Substitutions in a nanobody modelled against PilT

The nanobody covers a mixed surface of strands, loops and helix on the twitching motility protein PilT from Thermotogales, where exposed valines lie among acidic and basic side chains. All structures and binding effects described here are computed and would need experiments to confirm them.

Target sequence: MRLKVSIRIFGSLSDLTKGVYYFEINPGVGQTIKDCIERLGIPHTEVYFITLNGNFVDFSKIVEDGDFYCVYPHCNLEIDENYSLTPRFKGEPRFVLDIHLGKLSKLLRMFGIYAEYGLVDDFQIVDRAKKIGGIILTRDRKLLMRRDIVYGYIIRSDFPEEQLKEVFEMYELMNWVKPFSRCLECNGELVVVDKESVSGRVPPRVFEMHDEFAMCGNCGKIYWRGTHYEHMAALINEFIKQIQ

Starting nanobody: AVQLQASGGGFVQPGGSLRLSCAASGFTFDTKVMGWFRQAPGKEREFVSAISSVGRQTYYADSVKGRFTISRDNSKNTVYLQMNSLRAEDTATYYCARRESRGWARISGPSSYDVWGQGTQVTVSS

Residues are numbered sequentially along each chain, without an antibody scheme. Each mutant is made from, and compared with, the best nanobody so far, called the template.

R99F replaces a CDR3 arginine that forms a salt bridge with target E189 and a hydrogen bond to the backbone of target L190. The calculation suggests far better binding, and the mutant becomes the template. The phenylalanine rests on target V191, while binder K32 gains a salt bridge and binder V33 a backbone hydrogen bond to E189. The ring probably adds nonpolar contact while CDR1 takes over the glutamate.

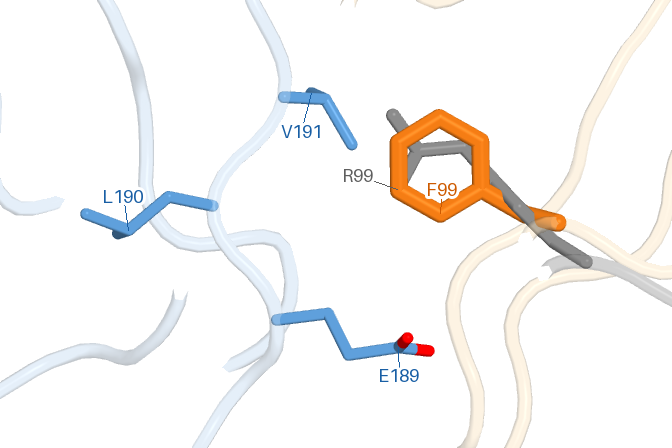
R99F beside target E189, L190 and V191, with the old side chain gray, the new one orange and target residues blue. Only one of the repeated predictions is pictured each time, with dashes for its possible hydrogen bonds; the text counts only contacts that most of the models share.

W104Q removes a CDR3 tryptophan that hydrogen-bonds to the target F180 backbone and lies against target F180, V192, E212 to A214 and Y223 to R225. The change is predicted to hurt binding severely. No reliable pose emerges, but glutamine is presumably too small and polar to replace the broad indole ring.

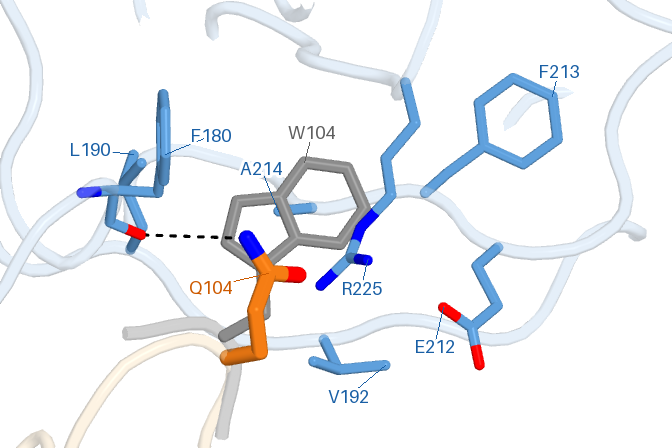
W104Q among target F180, V192, E212, F213 and R225.

S101P alters a CDR3 serine that only grazes target K178, S181, E189 and L190. The mutant is expected to bind about as tightly as the template and is not retained. Proline settles against target S181 and E189, and binder F99 also reaches E189, apparently with little net benefit.

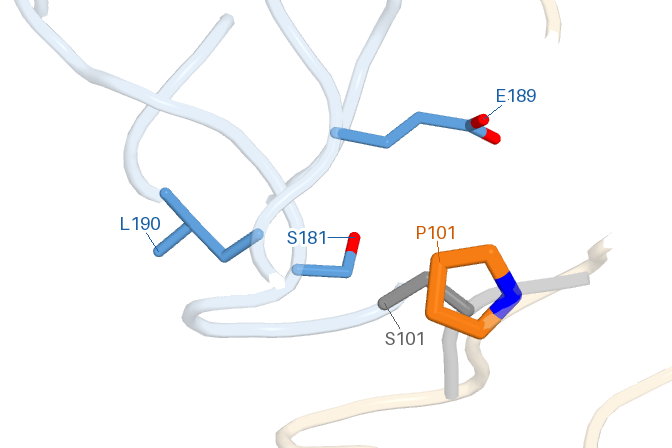
S101P near target S181, E189 and L190.

S52K+Y59W changes CDR2, where the serine touches target G217 and hydrogen-bonds to its backbone, and the tyrosine lies on target V191 and V193. The predicted effect is to weaken binding greatly. The mutant cannot be placed with confidence. Either larger side chain could crowd the interface, and their effects cannot be separated.

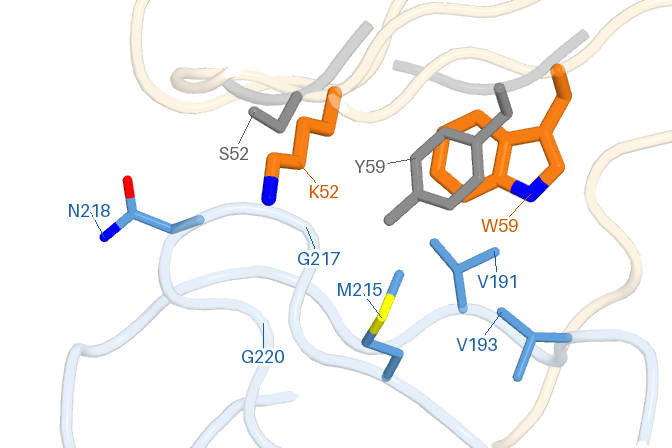
S52K+Y59W with target V191, V193, M215 and G217.

F99Y+I107M alters two CDR3 residues that rest on target V191, with the isoleucine also making a backbone-to-backbone hydrogen bond with target V192. The pair is flagged as probably far looser than the template in the model. Its pose is uncertain. An added hydroxyl or a more flexible chain might disturb packing around V191, but neither is tested alone.

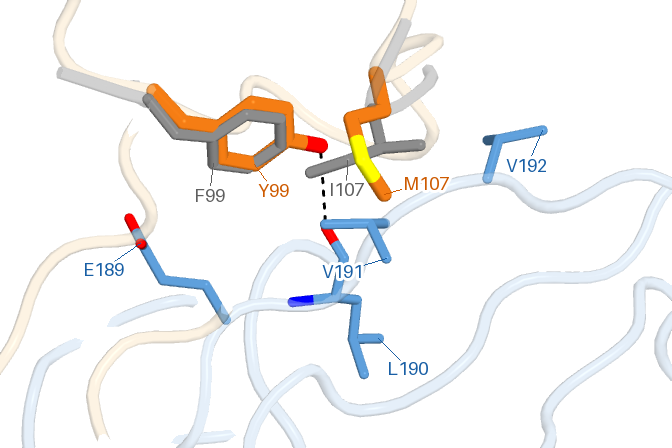
F99Y+I107M along target E189 to V192.

S101I puts a branched hydrophobic residue in place of the serine that skims target K178, S181, E189 and L190. The calculation suggests much poorer binding. Yet isoleucine contacts K178, S181 and E189 and makes a backbone hydrogen bond to K178, and binder E100 is no longer close to the like charge of target E92. These contacts do not explain the loss.

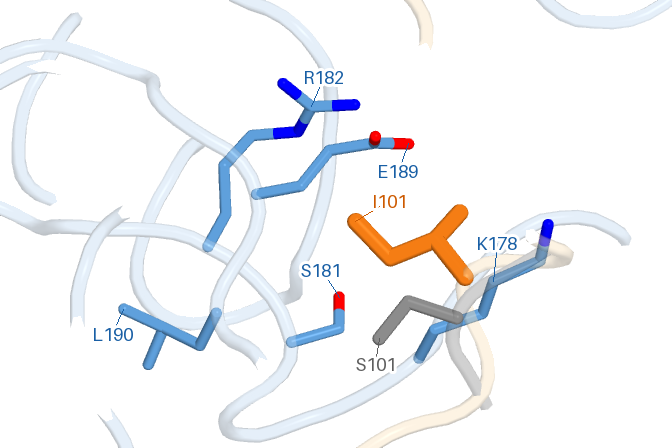
S101I near target K178, S181 and E189.

S101Y places an aromatic ring at the same lightly engaged serine. This change is predicted to hurt binding badly. Tyrosine makes a backbone hydrogen bond to target K178 and both touches and hydrogen-bonds to target E189. However, binder K32 loses its salt bridge to E189, and binder T28 its hydrogen bond to the target I132 backbone. Together with isoleucine and proline, this suggests that the position has room only for compact residues.

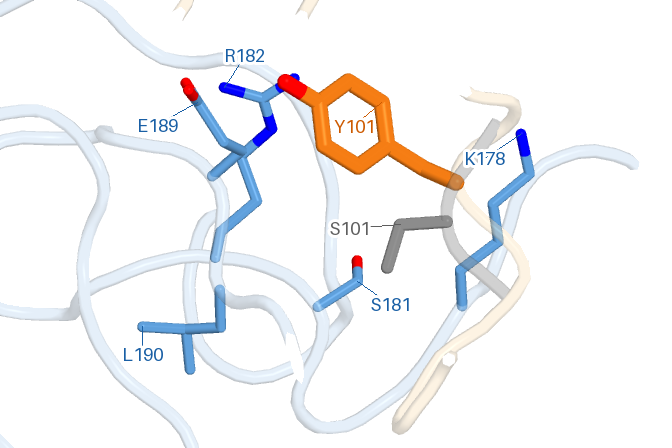
S101Y near target K178, S181 and E189.

S101P+G103P pairs the earlier proline with another, replacing a CDR3 glycine that brushes target K178 to S181. The modelled complex is tighter than the template's, and both substitutions are carried forward. Binder P101 meets target E189, and binder P103 lies against target K178 and P179. Binder W104 gains target Y229 but loses target Y223 and the hydrogen bond to F180. Since S101P alone is neutral, the gain appears to need G103P, alone or in partnership, perhaps through added packing and a stiffer loop.

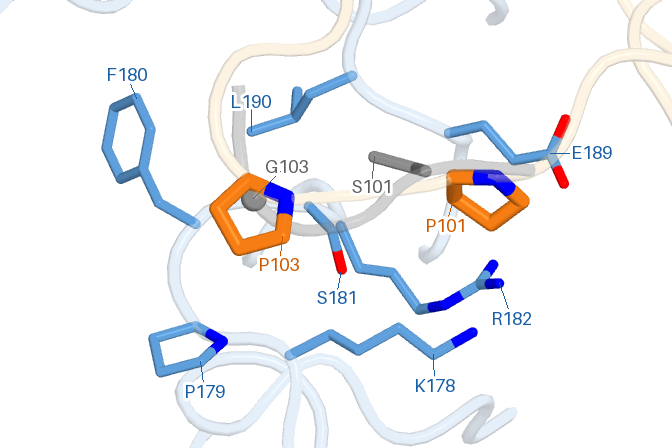
S101P+G103P beside target K178, P179, S181 and E189.

R106D reverses the charge of a CDR3 arginine that leans on target V192 and forms a salt bridge with target D194. Its computed effect is to weaken binding sharply. Aspartate hardly reaches V192, and the salt bridge is gone. Its negative charge is probably unwelcome near target D194 and E212.

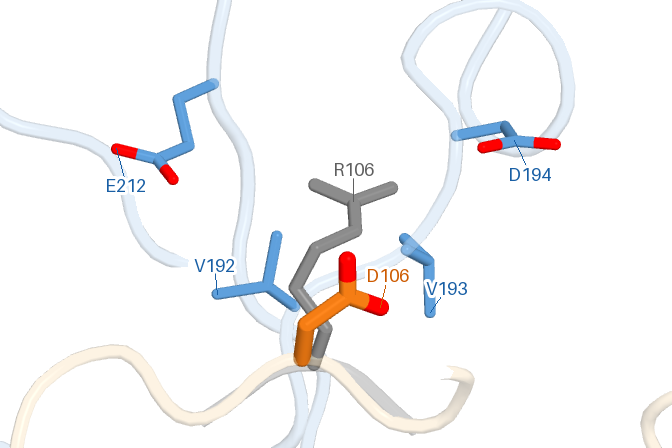
R106D with target V192, D194 and E212.

F99M+W104D replaces the phenylalanine on target V191 and the tryptophan set among target V192, E212 to A214, W224, R225 and Y229. The prediction marks it as probably much looser than the template. Methionine keeps the V191 contact, but aspartate only grazes V192. The pose shifts, bringing a few new contacts while binder D30 loses its salt bridges to target R128 and K131. Loss of the indole is a plausible cause, although methionine may contribute.

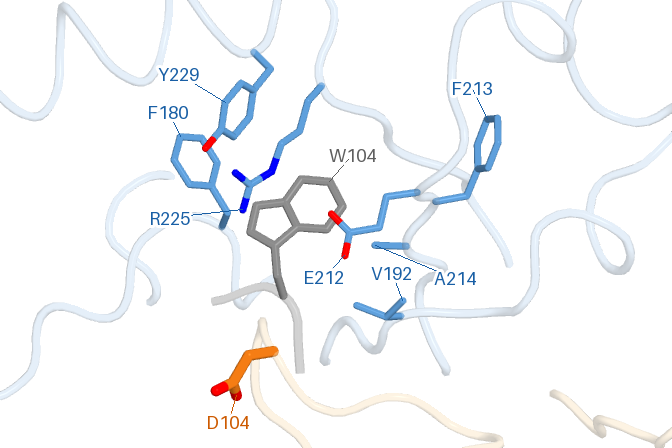
W104D among target V192, E212, R225 and Y229.

R56H exchanges a CDR2 arginine in marginal contact with target N218. The calculation suggests essentially unchanged binding, so the template stays. Histidine merely skims target G217 and N218, and neither side chain seems to contribute much.

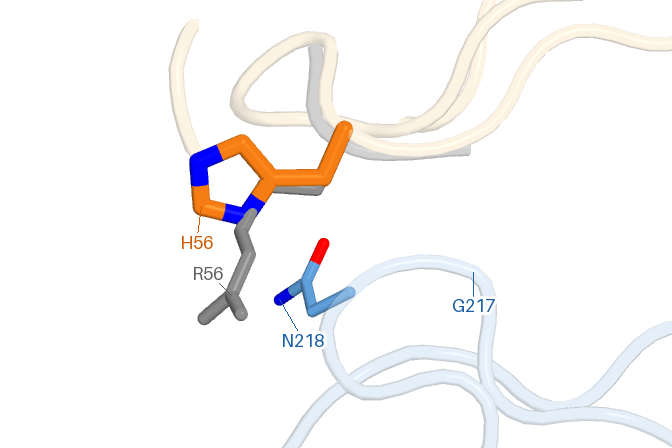
R56H near target G217 and N218.

S52G removes the CDR2 side chain that touches target G217 and hydrogen-bonds to its backbone. The change is predicted to help binding and joins the template. Glycine has little contact with G217, but binder Q57 now reaches target G220 and binder K32 lies against target E189. Binder V33 loses its packing with E189, and binder S53 its hydrogen bond to target N218. A smaller, more flexible residue may let CDR2 settle better against this target loop.

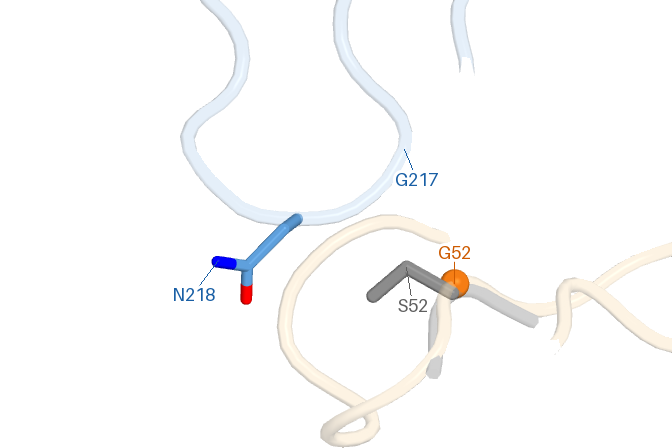
S52G beside target G217 and N218.

P103D+W104S replaces the proline on target K178 and P179 and the tryptophan in its site around target V192, F213 and R225. The modelled complex is far weaker than the template's. Aspartate touches target F180 and forms a salt bridge with R225, but serine scarcely reaches the tryptophan's partners, and binder E100 loses its salt bridge to target K178. The new ion pair probably cannot repay the packing lost across both positions.

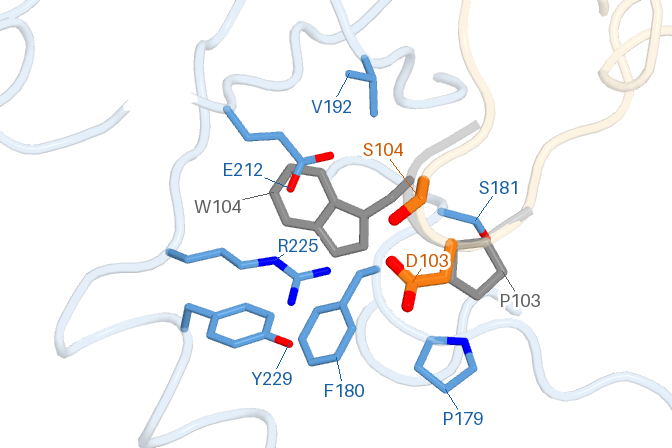
P103D+W104S with target P179, F180, V192 and R225.

R106Q neutralizes the arginine that now rests on target V192 and pairs with both target D194 and E212. Its expected effect is to leave binding about as it is, and it is not adopted. Glutamine keeps the V192 contact, and binder I107 gains one with target V193. The salt bridges thus look dispensable, so the aspartate result more likely reflects repulsion or lost packing.

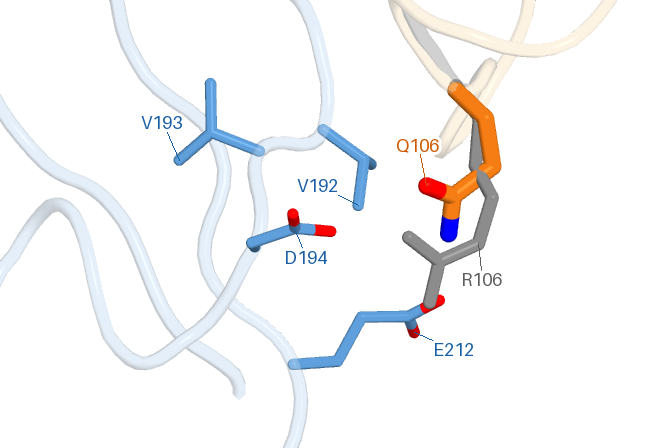
R106Q with target V192, V193, D194 and E212.

K32H+W104T changes the CDR1 lysine paired with target E189 and the tryptophan lying among target V192, F213, R225 and their neighbours. The model flags it as probably far looser than the template. Histidine hydrogen-bonds to target R94 instead, while threonine makes only glancing contact with target V192, E212 and R225. The vacated tryptophan site is again a likely factor, though the lost lysine may also matter.

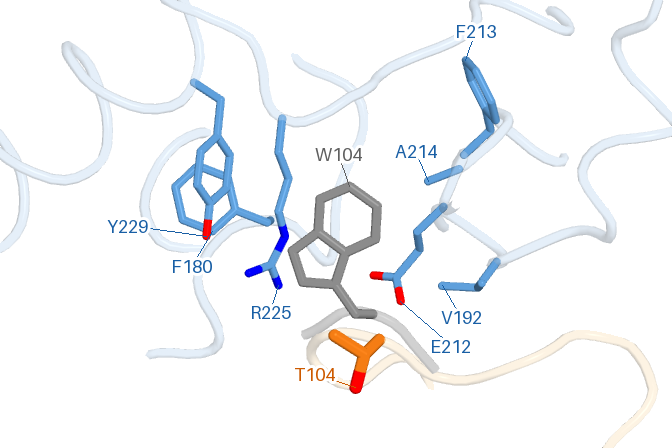
W104T among target V192, E212, F213 and R225.

T28L enlarges a CDR1 threonine that sits against I132 on a target helix. The calculation suggests similar binding, and the template is kept. Leucine contacts both target R94 and I132, while binder D30 loses its salt bridge to target R128, so gain and loss may cancel.

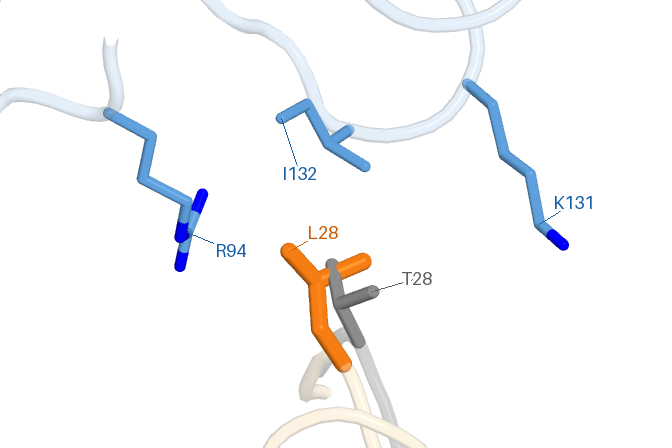
T28L beside target R94, K131 and I132.

T28N+D30R alters that threonine on target I132 along with the aspartate paired with target R128. The change is predicted to hurt binding greatly. No dependable pose is obtained. Arginine may be repelled by target R128 and K131, but its effect cannot be separated from that of asparagine.

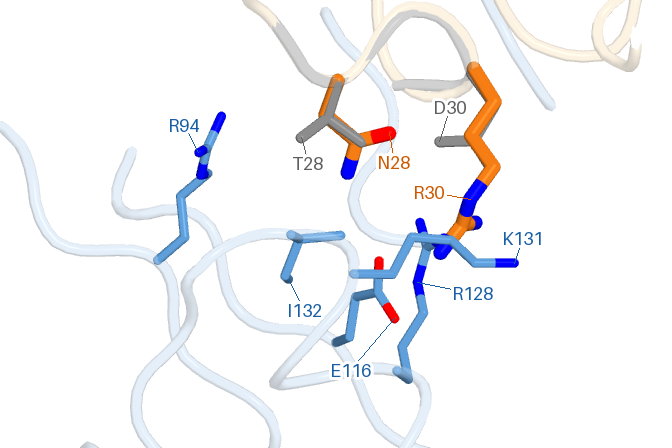
T28N+D30R, laid onto the template's pose, with target R94, R128, K131 and I132.

The best design in the series is S52G+R99F+S101P+G103P, which has a confidently modelled interface and is predicted to bind far better than the starting nanobody.

Its sequence: AVQLQASGGGFVQPGGSLRLSCAASGFTFDTKVMGWFRQAPGKEREFVSAIGSVGRQTYYADSVKGRFTISRDNSKNTVYLQMNSLRAEDTATYYCARFEPRPWARISGPSSYDVWGQGTQVTVSS

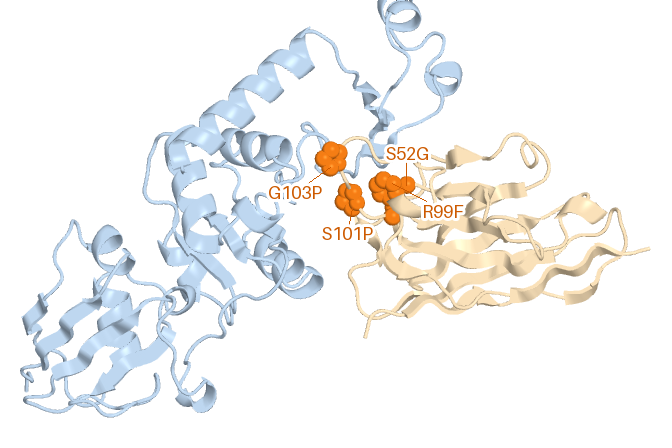
The whole final complex, with the target pale blue, the binder pale orange and side chains that differ from the start as orange spheres.

Against this target, the predictions favor an interface carried by nonpolar CDR3 contacts. Binder F99 covers target V191 alongside binder Y59 and I107, binder W104 fills the broad site around target V192, F213 and R225, and the backbones of binder A105 and I107 hydrogen-bond to V192. Elsewhere in the binder, they favor a compact residue at 101, proline at 103 together with P101, and glycine at 52. Position 106 accepts arginine or glutamine, both long enough to lie on V192, while 56 tolerates histidine and 28 leucine.

The predictions disfavor bulky residues at binder position 101, aspartate at 106 and every tested mutant lacking W104. The pairs S52K+Y59W, F99Y+I107M and T28N+D30R are also predicted to be costly, although the responsible substitution in each remains unresolved.